The target is a DUF222 domain-containing protein from Kutzneria sp. CA-103260.

Target sequence: MEPSGAIVDLLLGANVATLTEEQKLTALVLVHRAIASLHHVRLSLLHEVEDTAEIAMAIHEPEQSMVHQKHRSAMLDRLPRMAELLRRGEIDLRRMETVDDRVVHLAKPELVTQVENALVDLAPSLTRTQLARRTTKAVAEADPLGYDQRRLKAQCR

Starting minibinder sequence: KNLPELFIEILEYLADLASLFAGFVSAQLAGDEEAAQEFSRQMAEVSRKLERTVAEYFRVEAEEARQ

This is the structural model for those sequences.
């Protein structure tokens, strides 16, 4: 008997309609956590694999898309404490990307670490919008000169 | 335990396995063989629990079908 076949049969045959509303929410949260952990695996592999054309062919994605995703995978190194949350499924990919989008321009790694340390304990309980706001605030506190320069540029546009 | 409760338990084991696998991959890439072995050991333990729970799911399903 093939153990993987039994799990697949179970998942295909599961009657989610018999779950209570509370059970459906719990199941959704558990699936969401598992997807986050698998995103961590995917990013780890993309970070290590050199031949993006071969990957693109194998998974039927444009090579340009694979190049961009491989570049994104460096966030696992930039934000190691947030990466651990992603590995455990405590934050999702979108929330981690939201933080990374706002720190990638910081020139000094210790500023990125300062921002990450301010966020890591709160991130699992915040929505993506709340996390974005907290990240922007933390960046402004860590790099006040850069914040002023970006604010002045936005006012000129 | 009924079928919905067993299904939730199976999902918990699957989420645990995903997290442990991510840890295993990260440990291997870092060259940390001790950590990789520990993640592998934990994955094996969770896998055995998952297999038993899947078996129980089908046992209960068959029993309910006889009612």
């Amino acid at each position: 008997m093939e153990p993987s076949g039994a799990i697949v049969d179970l998942l295909l045959g599961a009657n989610v309609a018999t779950l209570t509303e509370e059970q459906k929410l719990t199941a959704l949260v558990l699936v969401h956590r598992a997807i986050a952990s698998l995103h961590h695996v995917r990013l780890s592999l993309l970070h290590e694999v050199e031949d993006t054309a071969e990957i693109a062919m194998a998974i039927h994605e444009p090579e340009q898309s694979m190049v961009h995703q491989k570049h994104r995978s460096a966030m696992l190194d930039r934000l190691p404490r947030m990466a651990e949350l992603l590995r455990r499924g405590e934050i999702d990919l979108r929330r981690m990307e939201t933080v990374d989008d706002r720190v990638v321009h910081l020139a000094k790694p210790e500023l990125v670490t300062q921002v990450e340390n301010a966020l890591v304990d709160l991130a699992p309980s915040l929505t993506r919008t709340q996390l974005a706001r907290r990240t922007t605030k933390a960046v402004a506190e860590a790099d006040p000169l850069g914040y002023d320069q970006r604010r002045l540029k936005a006012q000129c546009r | 335990k009924n079928l919905p409760e067993l299904f939730i338990e199976i999902l918990e084991y699957l989420a645990d396995l995903a997290s442990l696998f991510a840890g295993f991959v990260s440990a291997q890439l870092a060259g940390d063989e001790e950590a990789a072995q520990e993640f592998s050991r934990q994955m094996a333990e969770v896998s055995r629990k998952l297999e038993r729970t899947v078996a129980e799911y089908f046992r209960v399903e068959a029993e309910e079908a006889r009612q």

Every gain, loss or lack of change described here, like every structure, was computed rather than measured.

The first mutant combined Pro4Glu, Phe21Asn and Gly23Lys on the binder's first helix. Pro4 had rested on target Leu19 and Phe21 on target Val41, while Gly23 grazed target Arg87. It scored far below the starting design, which remained the parent. No reliable binding mode emerged, perhaps because polar side chains now faced two hydrophobic spots.

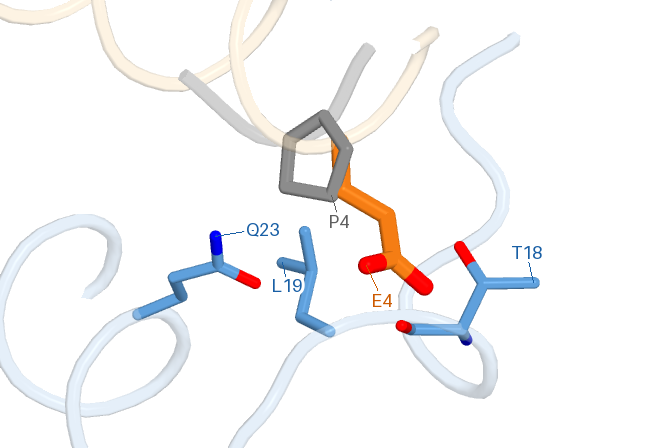
Pro4Glu near Thr18, Leu19 and Gln23, with the old side chain gray, the new one orange and target residues blue. Here and below, any dashes link polar atoms that lie close in one sampled model; the text follows the consensus of the predictions, so the two can differ.

Glu12Asp, Ala18Leu and Ala22Pro came next. Glu12 had lain against target Leu30, Ala18 against target Ala34 and Leu38, and Ala22 against target His40 and Arg87. Together they were expected to reduce affinity sharply, and the binder could not be placed with confidence. Leucine may have crowded a tight spot, and proline tends to disrupt a helix.

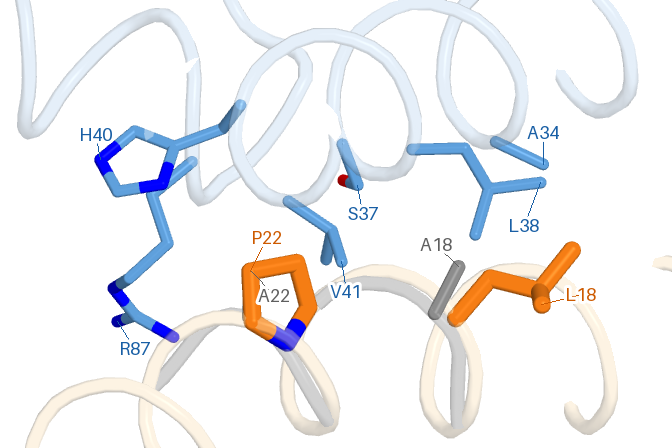
Ala18Leu and Ala22Pro, overlaid on the parent's pose, near target Ala34, Leu38, His40 and Arg87.

Leu11His changed a single binder residue, one that had packed against target Ala27 and Leu30. This mutant scored below the parent and had no dependable pose. A polar ring was probably a poor substitute for leucine on so nonpolar a surface.

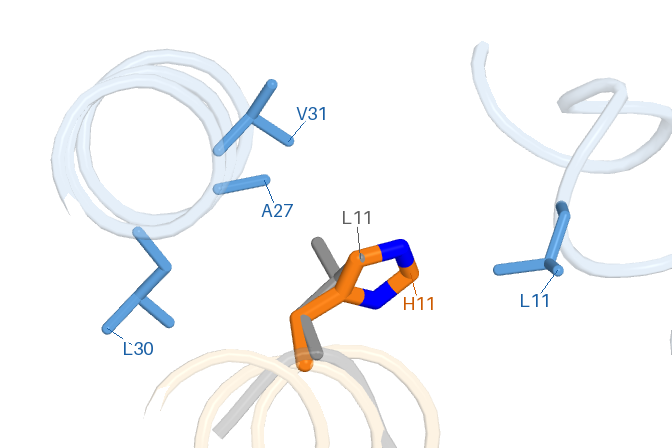
Binder Leu11His beside target Leu11, Ala27, Leu30 and Val31.

Ser19Ala, Phe21Met and Phe58Tyr were made together. Ser19 had hydrogen-bonded to target Arg87, Phe21 had touched target Val41, and Phe58, on the second helix, had covered target Ala6 and Leu10. The mutant scored far above the parent and replaced it. Ala19 kept a backbone hydrogen bond to Arg87 and packed on target Arg88, while Met21 only brushed target Leu38 and Val41. Tyr58 preserved the ring's packing and added hydrogen bonds to the backbone of Ala6 and Leu10. Those bonds offered a plausible explanation, although no mutation was tested separately.

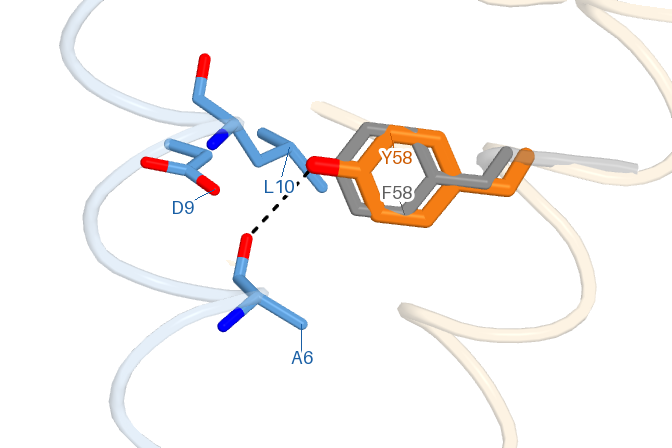
Phe58Tyr beside target Ala6, Asp9 and Leu10.

Ile10Val shortened a binder side chain that leaned on target Leu10. It was expected to enhance affinity and was carried forward. Valine still reached Leu10, and binder Val54 picked up packing against target Ala6, so the smaller residue may have let the helices settle more comfortably.

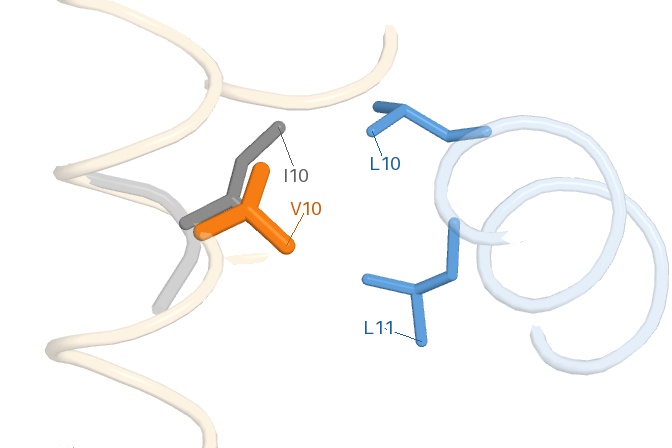
Ile10Val near target Leu10 and Leu11.

Ala19Tyr and Tyr58Lys revisited the alanine beside target Arg87 and Arg88 and the tyrosine bonded to target Ala6 and Leu10. The pair scored far below the parent. Tyr19 kept the backbone bond and lay against both arginines, but binder Phe39 lost Arg87. Lys58 made only glancing contacts, without the hydrogen bonds. Losing the ring and hydroxyl at 58 was a likely cost, though bulk at 19 may have contributed.

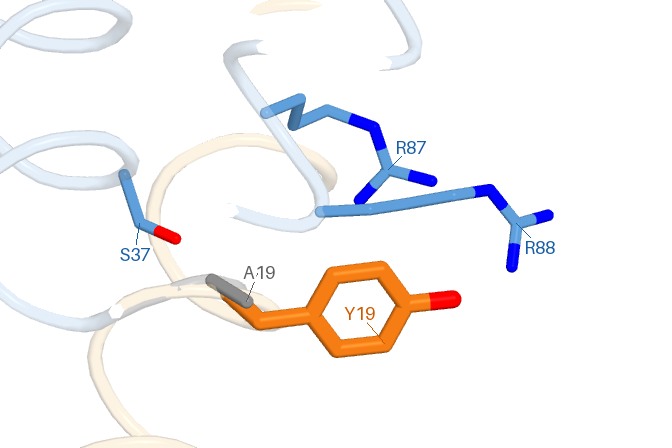
Ala19Tyr near target Ser37, Arg87 and Arg88.

The next mutant carried Phe7Met, Leu29Pro and Phe39Ile. Phe7 had spanned target Leu10, Ala14 and Leu19, Leu29 had met target Ser44 and Glu48, and Phe39 had rested on target Arg87. A large drop in affinity was predicted. Met7 no longer reached Leu10, Pro29 retained only Glu48, and Ile39 made no lasting contact. Both rings may have supplied reach that their replacements lacked, and proline could also have strained the first helix.

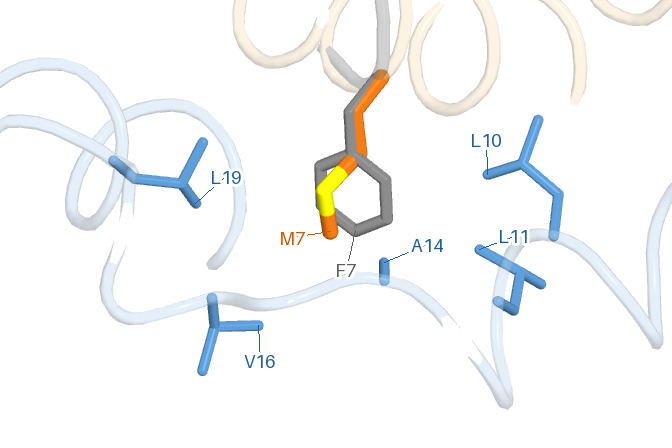
Phe7Met among target Leu10, Ala14, Val16 and Leu19.

Leu14Lys and Glu51Asp altered binder residues that had touched target Leu11 and Pro3, respectively. The result fell far below the parent. Lys14 packed on target Ile7 and bonded to its backbone, but Asp51 lost contact. Binder Val54 also came off target Leu10, and Tyr58 lost its hydrogen bonds. A charge inserted into this hydrophobic patch may have displaced the second helix.

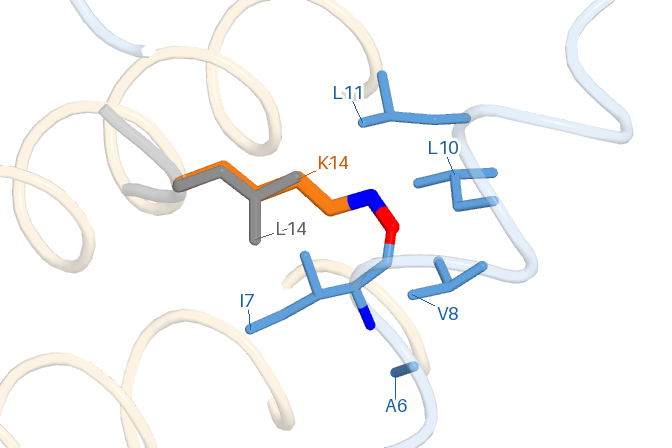
Leu14Lys near target Ile7, Leu10 and Leu11.

In the mutant with Leu29Asp and Val54Gln, the original residues had packed on target Ser44 and Glu48 and on target Ala6 and Leu10, respectively. It scored below the parent. Asp29 put a negative charge close to Glu48, and Gln54 traded Leu10 for target Ile7. Either repulsion or a polar group among nonpolar neighbors could have been responsible.

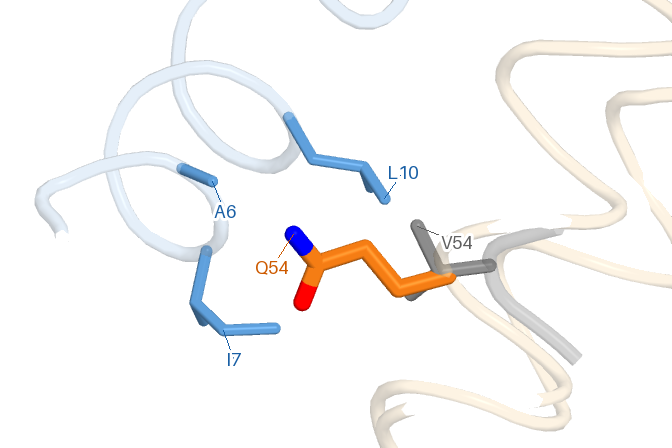
Val54Gln beside target Ala6, Ile7 and Leu10.

Ile8Leu, at a contact with target Gln23 and Ala27, was paired with Ala22Glu, at the contact with target His40 and Arg87. Affinity was expected to fall steeply, and the model gave no trustworthy pose. Although glutamate might in principle pair with arginine, there may have been too little room for it. The altered branching at 8 could also have mattered.

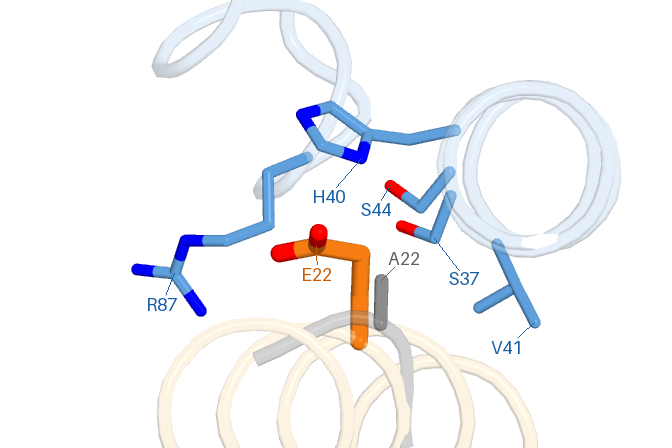
Ala22Glu near target Ser37, His40, Val41 and Arg87.

Glu5Arg and Tyr57Leu replaced a glutamate that skimmed target Gln23 and a tyrosine that lay on target Leu10. This mutant scored far below the parent, again without a well-defined placement. Removing an aromatic cover from Leu10 was one possible cause and the charge reversal another.

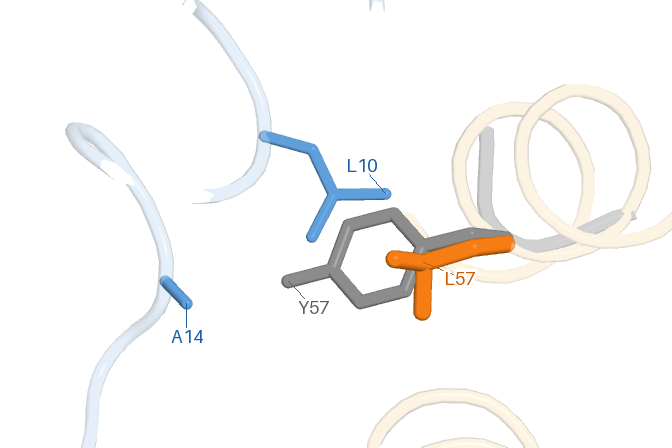
Tyr57Leu, overlaid on the parent's pose, near target Leu10 and Ala14.

Ala15Tyr enlarged a binder residue that had only just reached target Leu30 and Ala34. It was expected to reduce affinity. Yet the tyrosine packed on target Leu30, Arg33, Ala34 and Arg88 and hydrogen-bonded to the Arg88 backbone. Binder Met21 gained packing on target Val41, while Ala19 lost Arg88. These contacts did not readily explain the decline, though the ring may have disturbed how the helix sat.

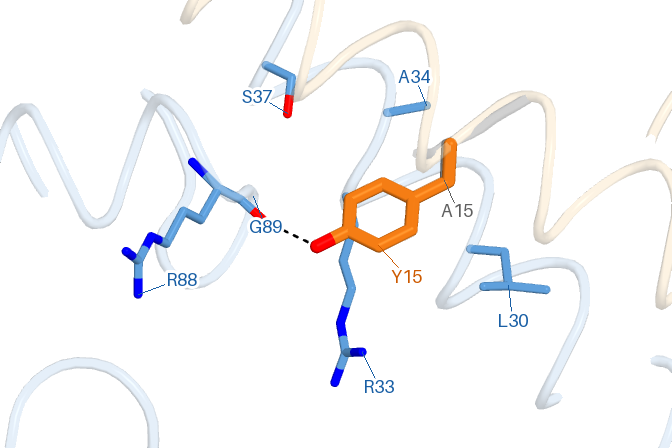
Ala15Tyr among target Leu30, Arg33, Ala34 and Arg88.

Glu12Lys and Tyr57Met then changed the residues resting on target Leu30 and Leu10, respectively. The mutant came out far below the parent. Both replacements kept those partners, but binder Phe7 lost Leu10 and Tyr58 lost its hydrogen bonds to the target backbone. As with leucine earlier, this suggested that the ring at 57 helped organize the cluster around Leu10, although neither substitution there was made alone.

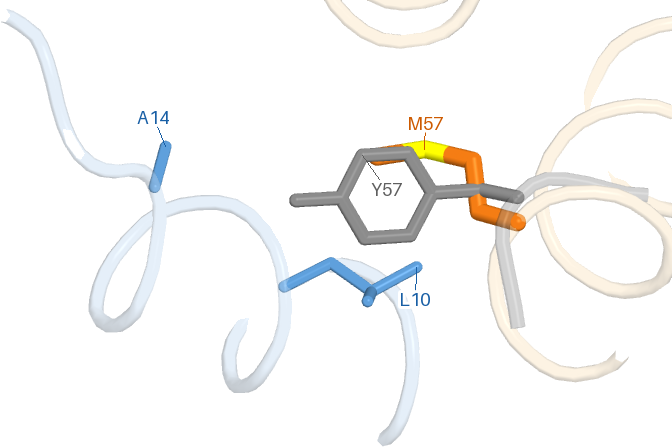
Tyr57Met near target Leu10 and Ala14.

Ser26Leu, Phe39Trp and Leu50His followed. Ser26 had grazed target His40 and Ser44, Phe39 had lain on target Arg87, and Leu50 on target Ile7. Predicted affinity went down. Leu26 packed on His40, Trp39 and His50 kept their predecessors' partners, and binder Val25 gained target Leu45, but binder Leu14 lost target Leu11. Placing polar histidine against Ile7 may have outweighed the added packing.

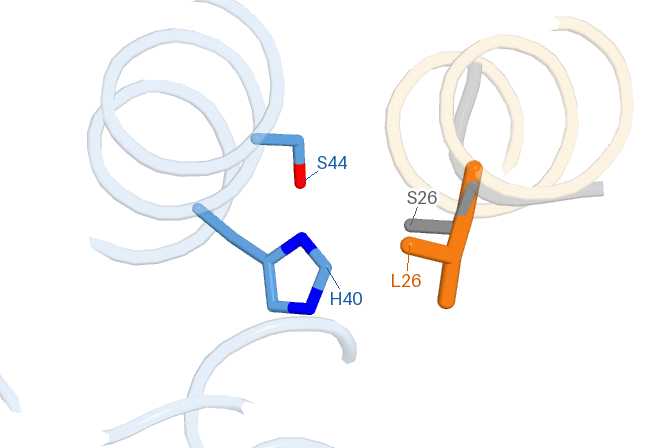
Ser26Leu beside target His40 and Ser44.

Gln28Glu and Glu33His involved binder residues with no persistent contact with the target. The mutant scored above the parent and took its place. Neither new side chain engaged the target, so the contacts left the gain unexplained. An effect on the binder's own fold or charge distribution was possible.

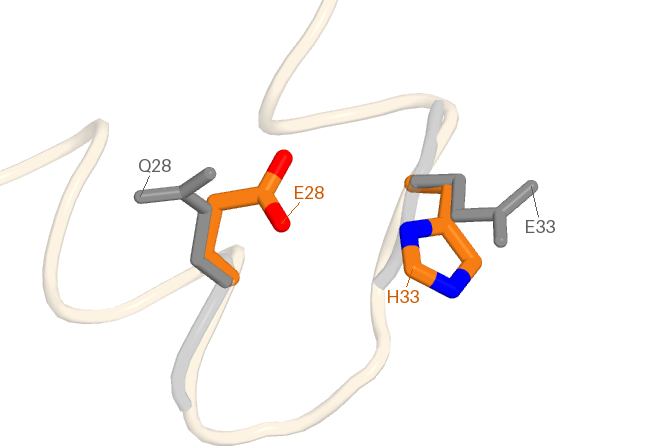
Gln28Glu and Glu33His, with no target residue near enough to be drawn.

Glu12Arg, Leu14Ser and Leu29Ala were combined next. Glu12 had touched target Leu30, Leu14 had packed on target Ile7 and Leu11, and Leu29 on target Ser44 and Glu48. The mutant scored about level with the parent, which was retained. Arg12 stayed on Leu30, Ser14 barely reached Ile7, and Ala29 kept only Glu48. Binder Val10 gained packing on target Leu10, and binder Leu11 on target Leu11 and Val31, perhaps compensating. Neither replaced leucine therefore seemed essential, and the earlier losses at 14 and 29 more likely reflected the particular replacements or their companion mutations. The tolerance of arginine at 12 also pointed toward Tyr57Met as the trouble in the Glu12Lys mutant.

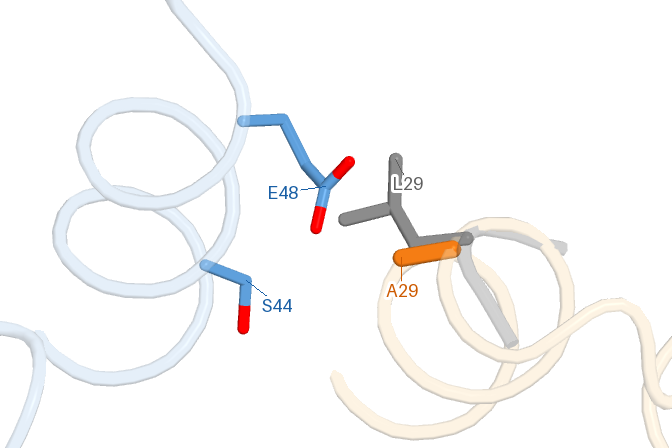
Leu29Ala beside target Ser44 and Glu48.

Ala22Ser added a hydroxyl to the binder residue nestled against target His40 and Arg87. It scored below the parent. Serine hydrogen-bonded to His40 in place of packing on it and stayed against Arg87. The bond probably did not repay the cost of removing water from the hydroxyl. Taken with the proline and glutamate mutants, this suggested a site best suited to a small, nonpolar, helix-favoring residue.

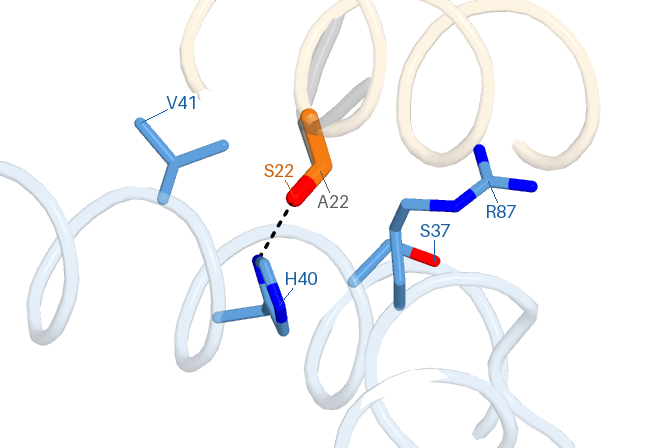
Ala22Ser near target Ser37, His40, Val41 and Arg87.

Leu11Lys returned to the binder leucine lying on target Ala27 and Leu30. On its own it was expected to reduce affinity greatly, and no convincing pose was found. Like histidine, lysine brought a polar group to a nonpolar surface, and burying its full charge was probably costlier still.

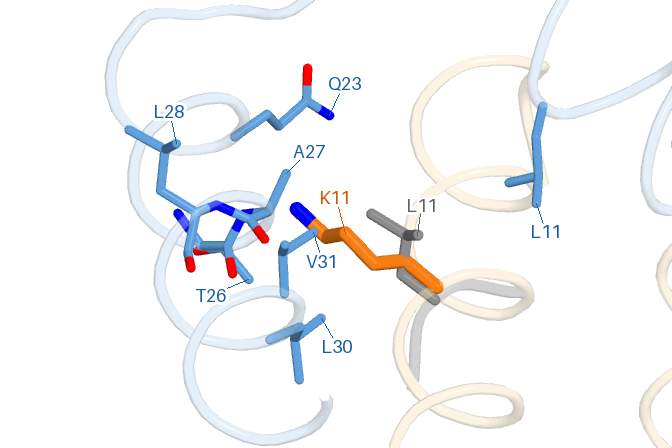
Binder Leu11Lys, overlaid on the parent's pose, near target Leu11, Ala27, Leu30 and Val31.

The best design overall was the parent established by Gln28Glu and Glu33His, which also carried Ile10Val, Ser19Ala, Phe21Met and Phe58Tyr. It scored far above the starting design, and its interface was predicted with confidence.

Final sequence: KNLPELFIEVLEYLADLAALMAGFVSAELAGDHEAAQEFSRQMAEVSRKLERTVAEYYRVEAEEARQ

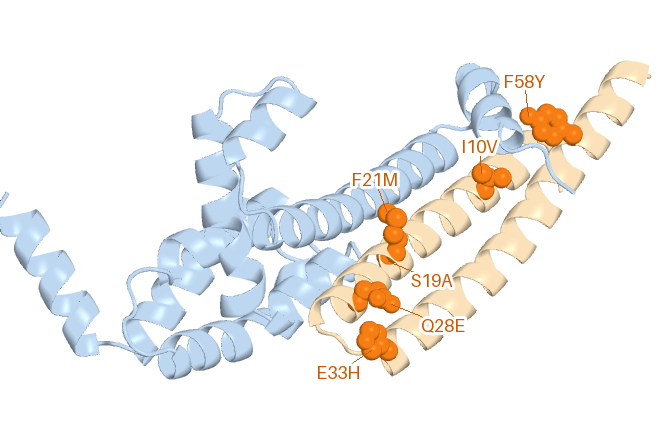
The final complex, with the target pale blue, the binder pale orange and side chains that differ from the start shown as orange spheres.

For this target, the predictions favored a largely hydrophobic binding face with carefully matched side-chain sizes. Single mutations gave the clearest preferences: leucine at binder position 11 against target Ala27 and Leu30, alanine at 22 against target His40 and Arg87, alanine over tyrosine at 15, and valine over isoleucine at 10.

Combined mutants suggested, less directly, keeping binder Phe7, Tyr57 and Tyr58 around target Leu10, with Tyr58 also hydrogen-bonding to the target backbone. They likewise supported nonpolar Leu50 and Val54 over target Ile7, Ala6 and Leu10, small alanines at 18 and 19, and an aromatic ring at 39 against target Arg87. Binder positions 12, 14 and 29 appeared to allow some variation.

The predictions disfavored polar or charged groups at 11 and 22 and, more tentatively, lysine at 14, an acid facing target Glu48, and prolines within the first helix. Extra packing or a new hydrogen bond did not by itself raise predicted affinity, and the best design was one that kept the hydrophobic contacts and the small central residues intact.